# A minibinder for a maltogenic amylase-like enzyme from Halanaerobium saccharolyticum

Target sequence: MVWLKVNPNYKEVNVEKVLADPDSLFYFYQKLIKLRQESIYAETLIDGSYQQLLEENQDSMAYFRIGSEKKVLVIANFRSEKINLELNYQIRKLILSNYTDGEGRLKAAQGKINYIFRPFETLVLEVE

Starting binder, 64 residues: MLLRALLNILIVFILAMNSEKMRKLGDKYIKKLIKNEDNQEEIMDELAKEFRKIAKEEQEKQKQ

Predicted starting complex, target first:
Amino acid sequence: MVWLKVNPNYKEVNVEKVLADPDSLFYFYQKLIKLRQESIYAETLIDGSYQQLLEENQDSMAYFRIGSEKKVLVIANFRSEKINLELNYQIRKLILSNYTDGEGRLKAAQGKINYIFRPFETLVLEVE
Amino acid sequence: MLLRALLNILIVFILAMNSEKMRKLGDKYIKKLIKNEDNQEEIMDELAKEFRKIAKEEQEKQKQ
Repeated sequence: MVWLKVNPNYKEVNVEKVLADPDSLFYFYQKLIKLRQESIYAETLIDGSYQQLLEENQDSMAYFRIGSEKKVLVIANFRSEKINLELNYQIRKLILSNYTDGEGRLKAAQGKINYIFRPFETLVLEVE
Repeated sequence: MLLRALLNILIVFILAMNSEKMRKLGDKYIKKLIKNEDNQEEIMDELAKEFRKIAKEEQEKQKQ
């Protein structure tokens, strides 16, 4: 009975179609603006310093935004294939990702230095 | 795959800095990806070069 009420197949099939929906792009844009302007990370993302990372890695793009109390890591795979990137940081929170299951994958990778990034996978992380 | 790449660009560019130059670069490459789905990696390589150039220029302005 419980399995039928939380059957993931119906929702999982529709997630891919929702993510391909033009409204999803607009919705995601709104989430990013809200994060920058109206969240606890606003000071970091508006006024914080910028530090480029992984400058020698052409497969990726990464940088810090560093505010007075918060440090945000943006790290992304620029390839259409998976890549392995070093994620040697104390992660406080996954703030946002372009994949819906990023938090679960980060928890499963807990304690490992290297992380496999799926095609174009981008993580916005609060780090220490 | 196309949506993942578009969201990637949105995240990377919008959070990097509050710069008209960076915003325009992001808009340019979103349009380029939509128009040229078969050349995604070449487009991303070009984007990465331009992004790093602009980010470095903006960092140097912040030091002044």

The binder's first helix lies in a hydrophobic groove lined by target Phe28, Leu32, Leu96 and Val124, with its tip near Tyr63 and Arg65. Its third helix runs from target Phe120 past Phe78 and Met61 to Tyr50, beside a loop spanning Leu54 to Ser60. All structures and outcomes here come from computation, with no experimental measurement.

Each mutant is compared with the parent, the best design up to that point. Replaced residues are always the binder's, and the residues they touch are the target's.

## The edge at target Tyr50 and Tyr63

The first mutant has lysine in place of Ala5, aspartate for Ala16, glycine for Gln59 and methionine for Gln62. Ala5 touches Phe120, Ala16 makes backbone hydrogen bonds to Tyr63 and Arg65, Gln59 rests on Tyr50 and Gln62 grazes it. Of the two designs, the parent is predicted to be by far the better binder. Asp16 keeps the bonds but puts a charge against two aromatic rings, while Gly59 loses its contact and may weaken the helix.

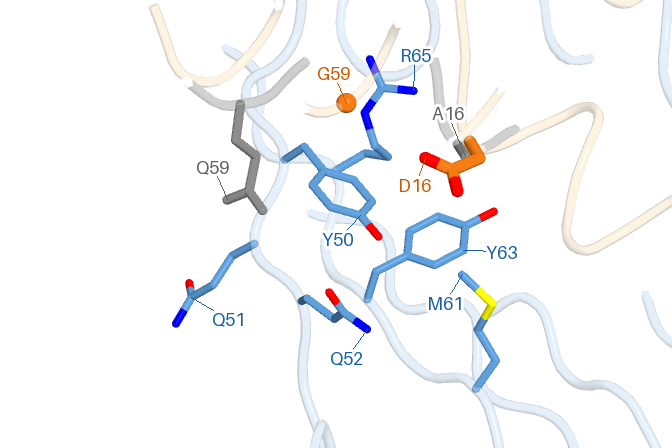
Asp16 and Gly59 near target Tyr50, Tyr63 and Arg65, with old side chains gray, new ones orange and target residues blue. In every panel, a dashed line is a polar contact in that particular model; a bond that most other predictions lack is treated as absent in the text.

Next come phenylalanine in place of Leu3, alanine for Val12, histidine for Gln40 and tyrosine for Phe51. The old residues touch, respectively, Leu19 and Ala20, Phe78 and Tyr63, Phe120, and Met61 and Tyr63. Predicted affinity falls. Ala12 no longer reaches Phe78, His40 leaves Phe120 and Tyr51 leaves Tyr63, so thinner packing on the target's aromatic rings is a plausible cause.

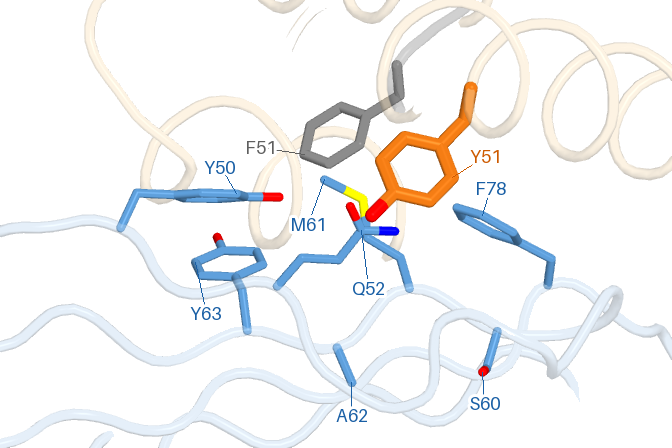
Tyrosine in place of Phe51, with target Tyr50, Met61, Tyr63 and Phe78.

## The groove and target Asn98

Arg4 hydrogen-bonds to Asn98, Ile11 and Leu15 fill the groove, and Phe51 covers Met61 and Tyr63. With asparagine, proline, tyrosine and leucine in their respective places, the modelled grip loosens sharply. The binder shifts, and Pro11 and Tyr15 sit toward Tyr29, away from Leu96 and Val124. Proline cannot donate a helical hydrogen bond, and tyrosine may be too large for the Leu15 pocket.

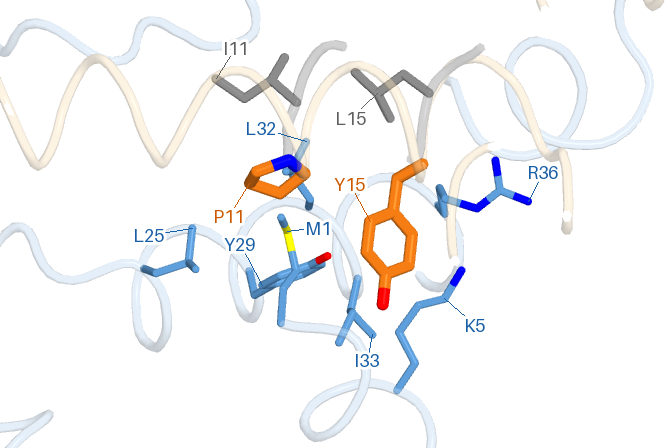
Pro11 and Tyr15 with target Leu25, Tyr29, Leu32, Ile33 and Arg36.

Another mutant has glutamate in place of Leu7 and tryptophan in place of Ile11. Both old residues touch Phe28 and Asn98, and Ile11 also reaches Leu32, Leu96 and Thr122. The parent is computed to bind much better. Glu7 keeps the same neighbours, while Trp11 trades Phe28 for Ser97. A charge beside Phe28 or crowding in the groove could each be responsible.

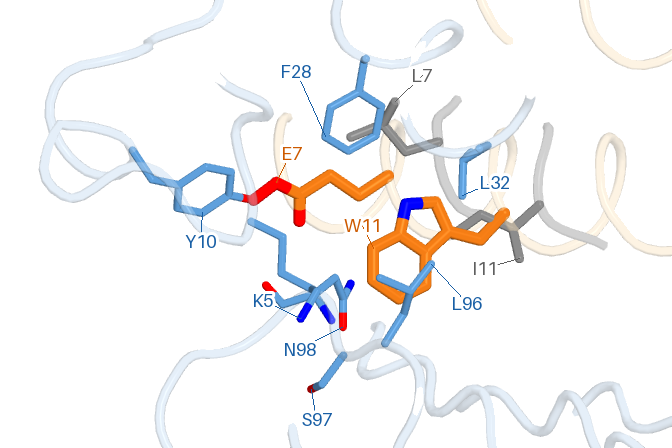
Glu7 and Trp11 with target Phe28, Leu32, Leu96 and Asn98.

The binder then takes aspartate in place of Met1, proline for Ala16, phenylalanine for Arg52 and valine for Ile54. Met1 lies on Pro119 and Phe120, Ala16 bonds to Tyr63 and Arg65, Arg52 bonds to the backbone of Asn57 and Ser60, and Ile54 has no stable contact. Expected affinity drops steeply. Asp1 only brushes Phe120, Pro16 loses the Tyr63 bond and Phe52 cannot hydrogen-bond to the loop. These losses probably add up.

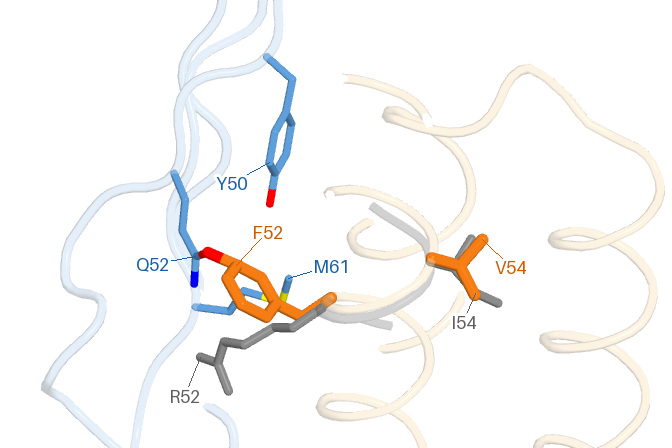
Phe52 and Val54 with target Tyr50, Gln52 and Met61, the parent superposed on the mutant.

Glutamine in place of Arg4, which touches Asn98, Tyr99 and Phe120, is paired with alanine in place of Val12, which packs on Phe78. The predicted hold weakens greatly. Gln4 preserves the arginine's contacts and adds a bond to Asn98, whereas Ala12 loses Phe78. That points to missing bulk at position 12, although the loss of arginine's charge may also matter.

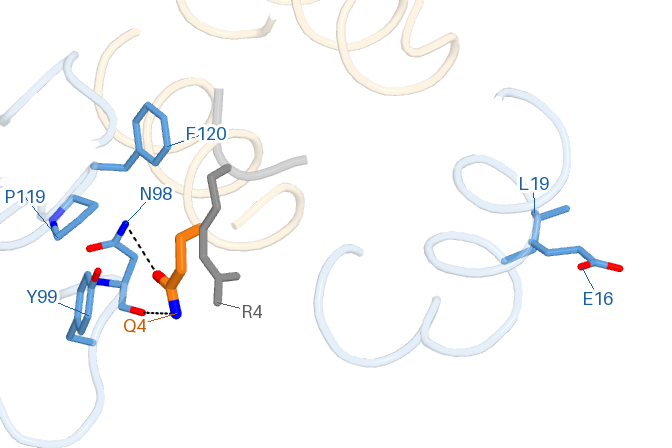
Glutamine in place of Arg4, with target Asn98, Tyr99 and Phe120.

The following mutant has lysine in place of Arg4 at Asn98, glutamate for Leu10 on Leu25, proline for Val12 on Phe78, and arginine for Asp45, the salt-bridge partner of Arg79. Between it and the parent, the prediction strongly favors the parent. Lys4 keeps the Asn98 bonds, but Glu10 makes only glancing contacts and Pro12 probably strains the helix. Arg45 finds target Asp59 while bringing a like charge close to Arg79.

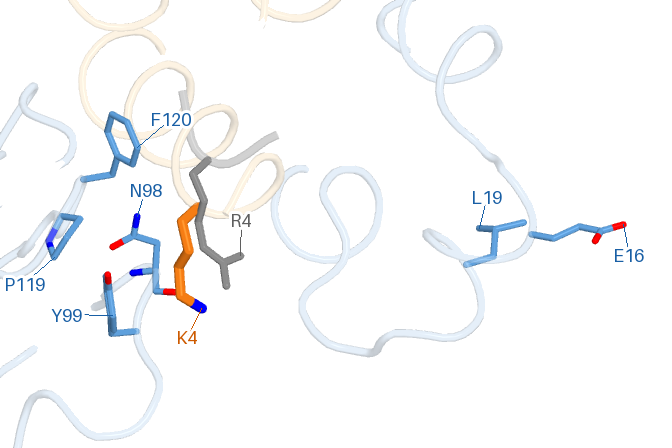
Lysine in place of Arg4, with target Glu16, Asn98, Tyr99 and Phe120.

## The faces around target Phe28 and Met61

Tyrosine in place of Leu7, which touches Phe28 and Asn98, comes with glutamate in place of Arg52, which bonds to the loop backbone. Computed affinity declines. Tyr7 leaves Asn98 for Ser24 and Leu25, and Glu52 hardly engages the target. Glutamate cannot donate hydrogen bonds to backbone carbonyls, and target Glu55 may repel it.

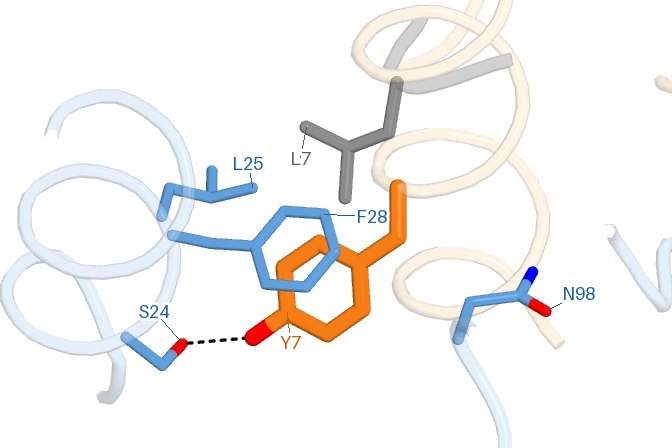
Tyrosine in place of Leu7, with target Ser24, Leu25, Phe28 and Asn98.

The next replacements are isoleucine in place of Leu7 on Phe28, phenylalanine for Leu10 on Leu25, lysine for Leu47 on Phe78, and alanine for Arg52 at the loop. The modelled grip slackens considerably. Phe10 spreads onto Phe28 and Tyr29, and Ile7 keeps its partners. The likelier costs are Lys47, now a charge beside Phe78, and Ala52, which leaves the loop without a hydrogen-bond donor.

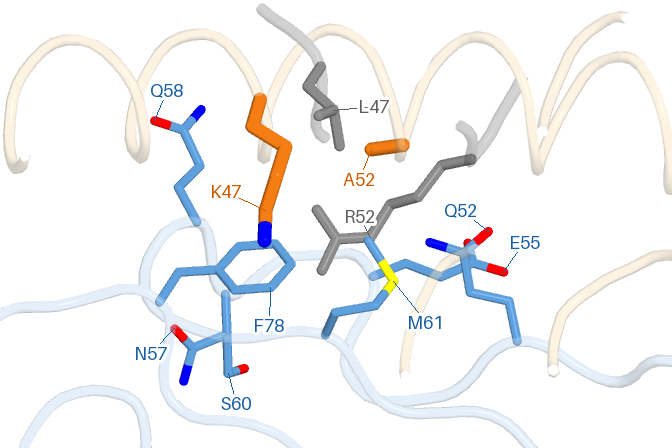
Lys47 and Ala52 with target Asn57, Ser60, Met61 and Phe78.

Phe51 packs on Met61 and Tyr63, and Gln59 on Tyr50. With tyrosine and threonine in their respective places, the better predicted binder is the parent. Tyr51 gains a hydrogen bond to Tyr50 but again loses Tyr63, and Thr59 scarcely reaches Tyr50. The new bond apparently does not repay the lost packing.

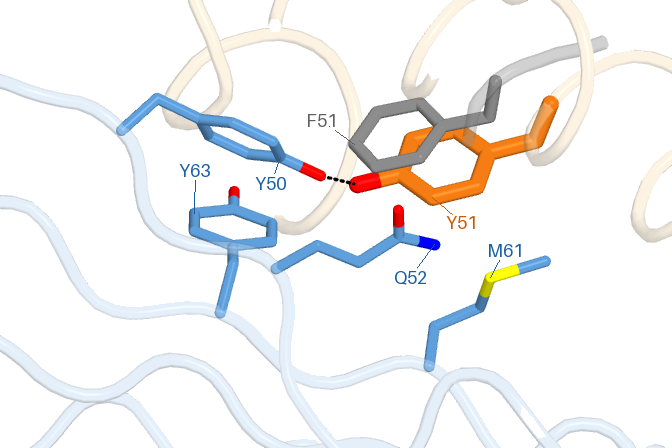
Tyrosine in place of Phe51, with target Tyr50, Met61 and Tyr63.

The binder is next given glutamine in place of Leu7, on Phe28 and Asn98, and isoleucine in place of Val12, which packs on Phe78 and makes a backbone bond to Tyr63. Its predicted affinity rises, and this mutant becomes the parent. Ile12 keeps the valine's contacts and adds packing on Met61 and Tyr63, suggesting that the extra carbon fills spare room. Gln7 keeps the leucine's partners, and its neutral amide may suit a partly polar rim. Neither replacement is tested alone.

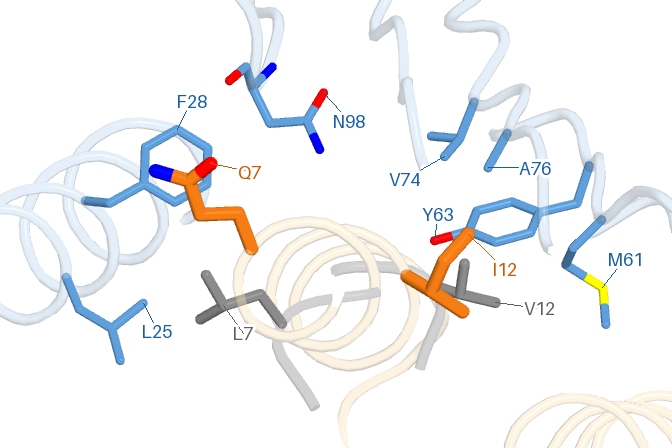
Gln7 and Ile12 with target Phe28, Met61, Tyr63 and Asn98.

On this parent, Phe51 touches Tyr50, Met61 and Tyr63, and Ala55 touches Tyr50. With valine in place of Phe51 and tyrosine in place of Ala55, the expected grip loosens markedly. Val51 retains only Met61, and binder Ile12 loses its packing on Tyr63. Tyr55 reaches Tyr50 and Gln52 but probably cannot fill the gap left by the phenyl ring.

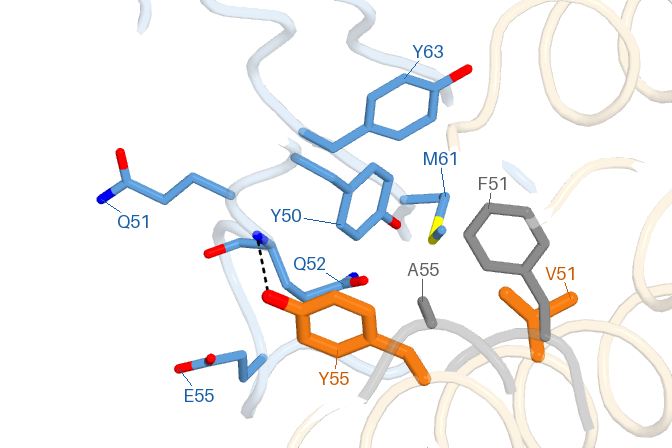
Val51 and Tyr55 with target Tyr50, Gln52, Met61 and Tyr63.

## The loop at target Asn57 and neighbouring pockets

Another mutant carries leucine in place of Gln40, lysine for Ala48, isoleucine for Arg52 and methionine for Ala55. Gln40 touches Phe120, Ala48 touches Phe78 and Ala55 touches Tyr50, while Arg52 in this parent bonds to the backbone of Leu54, Asn57 and Ser60. Of the two designs, the mutant is predicted to bind better, and it becomes the parent.

Lys48 takes over those backbone bonds from one helical turn away and packs on Glu55, Met61 and Phe78. Ile52 settles on Gln52 and Glu55, Leu40 and Met55 keep their predecessors' partners, and binder Lys56 gains a salt bridge to target Glu55. This handover may explain why Arg52 is dispensable here, when earlier mutants lacking it supplied no substitute donor.

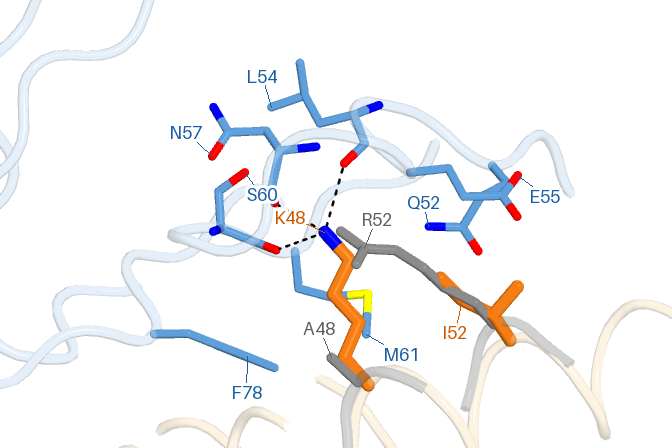
Lys48 and Ile52 with target Leu54, Glu55, Asn57, Ser60 and Phe78.

Threonine in place of Arg4 at Asn98 is combined with alanine for Ile11 in the groove, valine for Ala16 at Tyr63 and Arg65, and serine for Leu40 on Phe120. Computed affinity holds about steady, and the parent stays. Ala11 touches only Leu32, Val16 loses the backbone bonds and Ser40 nearly lets go. Binder Leu2 and Leu3 gain packing on target Leu19, but the contacts do not really explain this tolerance.

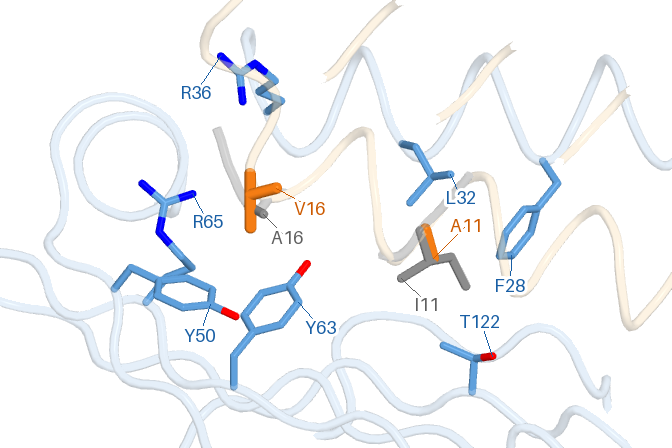
Ala11 and Val16 with target Phe28, Leu32, Tyr50, Tyr63 and Arg65.

Next are isoleucine in place of Leu3, which grazes Ser24 and Leu25, methionine for Gln7 on Phe28 and Asn98, phenylalanine for Ile11 in the groove, and tyrosine for Lys48 at the loop. The predicted hold becomes far weaker. Tyr48 swaps the lysine's bonds for one to the Glu55 backbone. Phe11 touches more of the groove, yet binder Leu15 loses Leu35. Together with the tryptophan and alanine mutants, this suggests that position 11 tolerates shrinking better than enlarging.

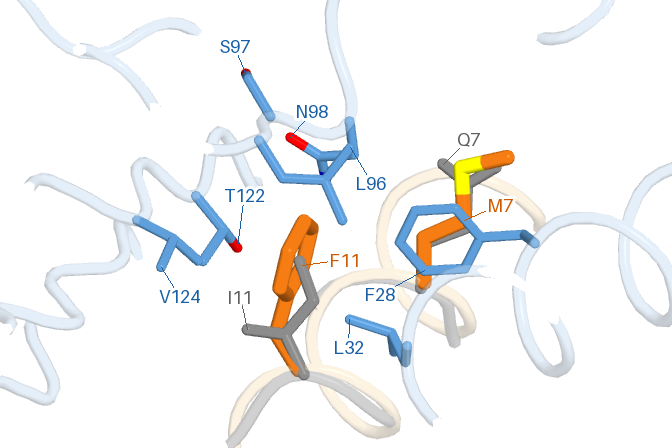
Met7 and Phe11 with target Phe28, Leu32, Leu96, Asn98 and Val124.

A further mutant has methionine in place of both Arg4 and Ala5, aspartate for Glu41 and glutamate for Lys48. The old residues engage, in turn, Asn98 and Tyr99, Phe120, Arg79 and Ser80, and the loop backbone. The parent is modelled as much the stronger binder. The methionines stay in contact, but neither Asp41 nor Glu48 holds the target. Aspartate may be too short to reach Ser80, and glutamate offers the loop carbonyls a negative charge.

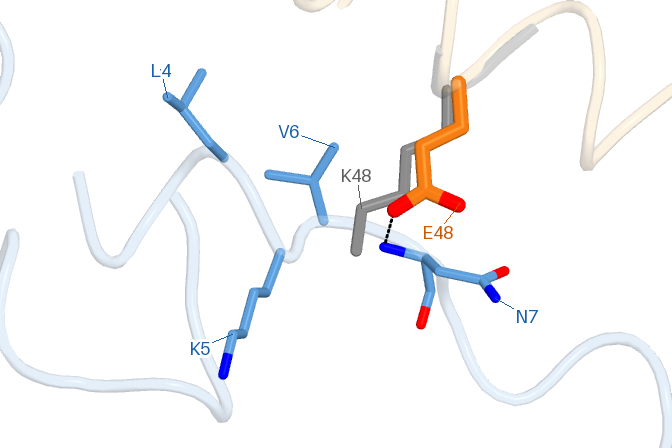
Glutamate in place of Lys48, with target Leu4, Lys5, Val6 and Asn7, the parent superposed on the mutant.

Phenylalanine in place of Glu37, which has no lasting target contact, accompanies tyrosine in place of the loop-binding Lys48. Expected affinity falls. Phe37 also stays clear of the target, so position 48 is the likelier cause. Tyr48 packs on Gln58, Met61 and Phe78 but again gives up the bonds to Leu54, Asn57 and Ser60, and the binder's Lys56 salt bridge disappears.

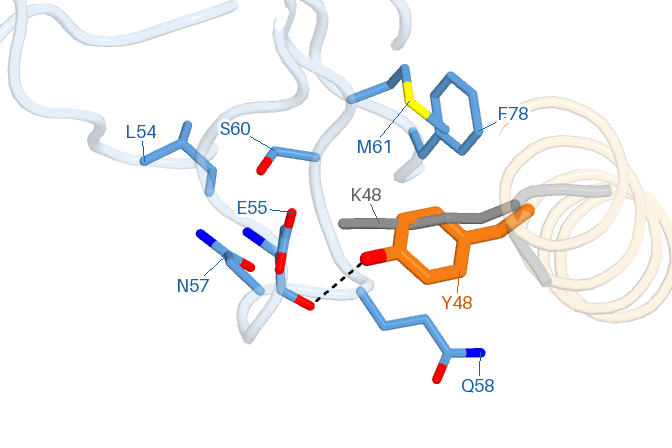
Tyrosine in place of Lys48, with target Leu54, Glu55, Asn57, Ser60 and Phe78.

Met17 skims Arg65, and Lys56 pairs with Glu55. With valine in place of Met17 and arginine in place of Lys56, the predicted grip neither tightens nor loosens appreciably, and the parent stays. Val17 remains peripheral and Arg56 keeps the salt bridge, so either positive side chain seems to serve.

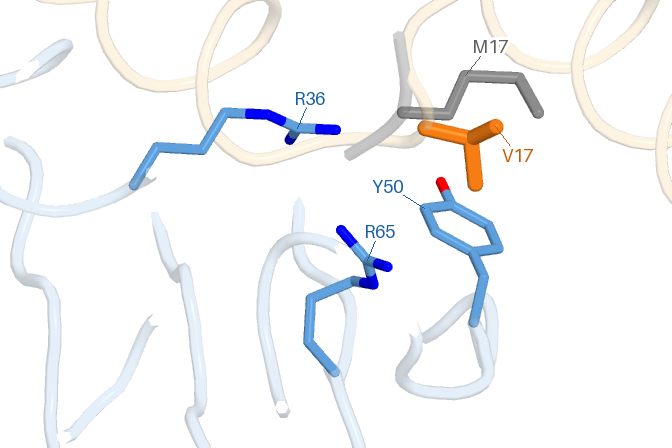
Valine in place of Met17, with target Arg36, Tyr50 and Arg65.

## The assembled interface

The best design carries Gln7, Ile12, Leu40, Lys48, Ile52 and Met55. It is predicted to bind far better than the start, with a confidently modelled interface.

Its sequence: MLLRALQNILIIFILAMNSEKMRKLGDKYIKKLIKNEDNLEEIMDELKKEFIKIMKEEQEKQKQ

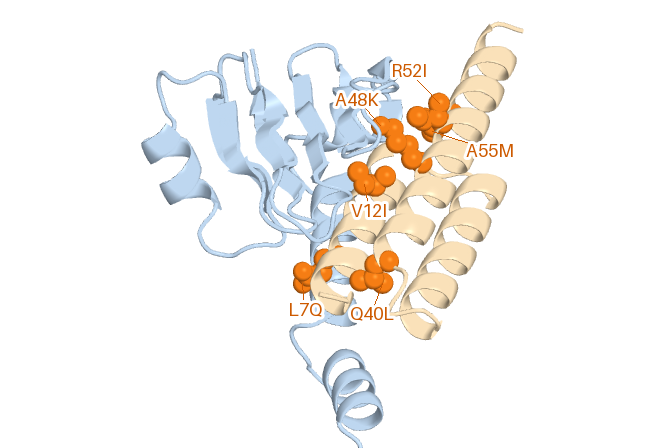
The whole final complex, target pale blue and binder pale orange, with side chains that differ from the start as orange spheres.

The predictions favor an unbroken first helix with aliphatic side chains in the groove. Binder Leu15 sits against target Leu35, Leu45, Val74 and Val124, Ile12 covers Met61 and Tyr63, and position 11 accepts isoleucine or, in one combination, alanine. Glutamine suits the rim at position 7. Binder Asn8 bonds to target Asn77, Phe120 and Thr122, though it is never varied.

On the third helix, they favor a positive hydrogen-bond donor facing the backbone of target Leu54, Asn57 and Ser60, supplied in the best design by Lys48. They also favor binder Phe51 over target Met61, nonpolar cover for target Phe78, acids at binder positions 41 and 45 facing Ser80 and Arg79, and a base at 56 facing Glu55.

The features to avoid, each seen only alongside other replacements, are proline in the first helix, aromatic rings at binder positions 11, 15 and 48, alanine at 12, acids facing the target loop, and new charges against the target's aromatic rings.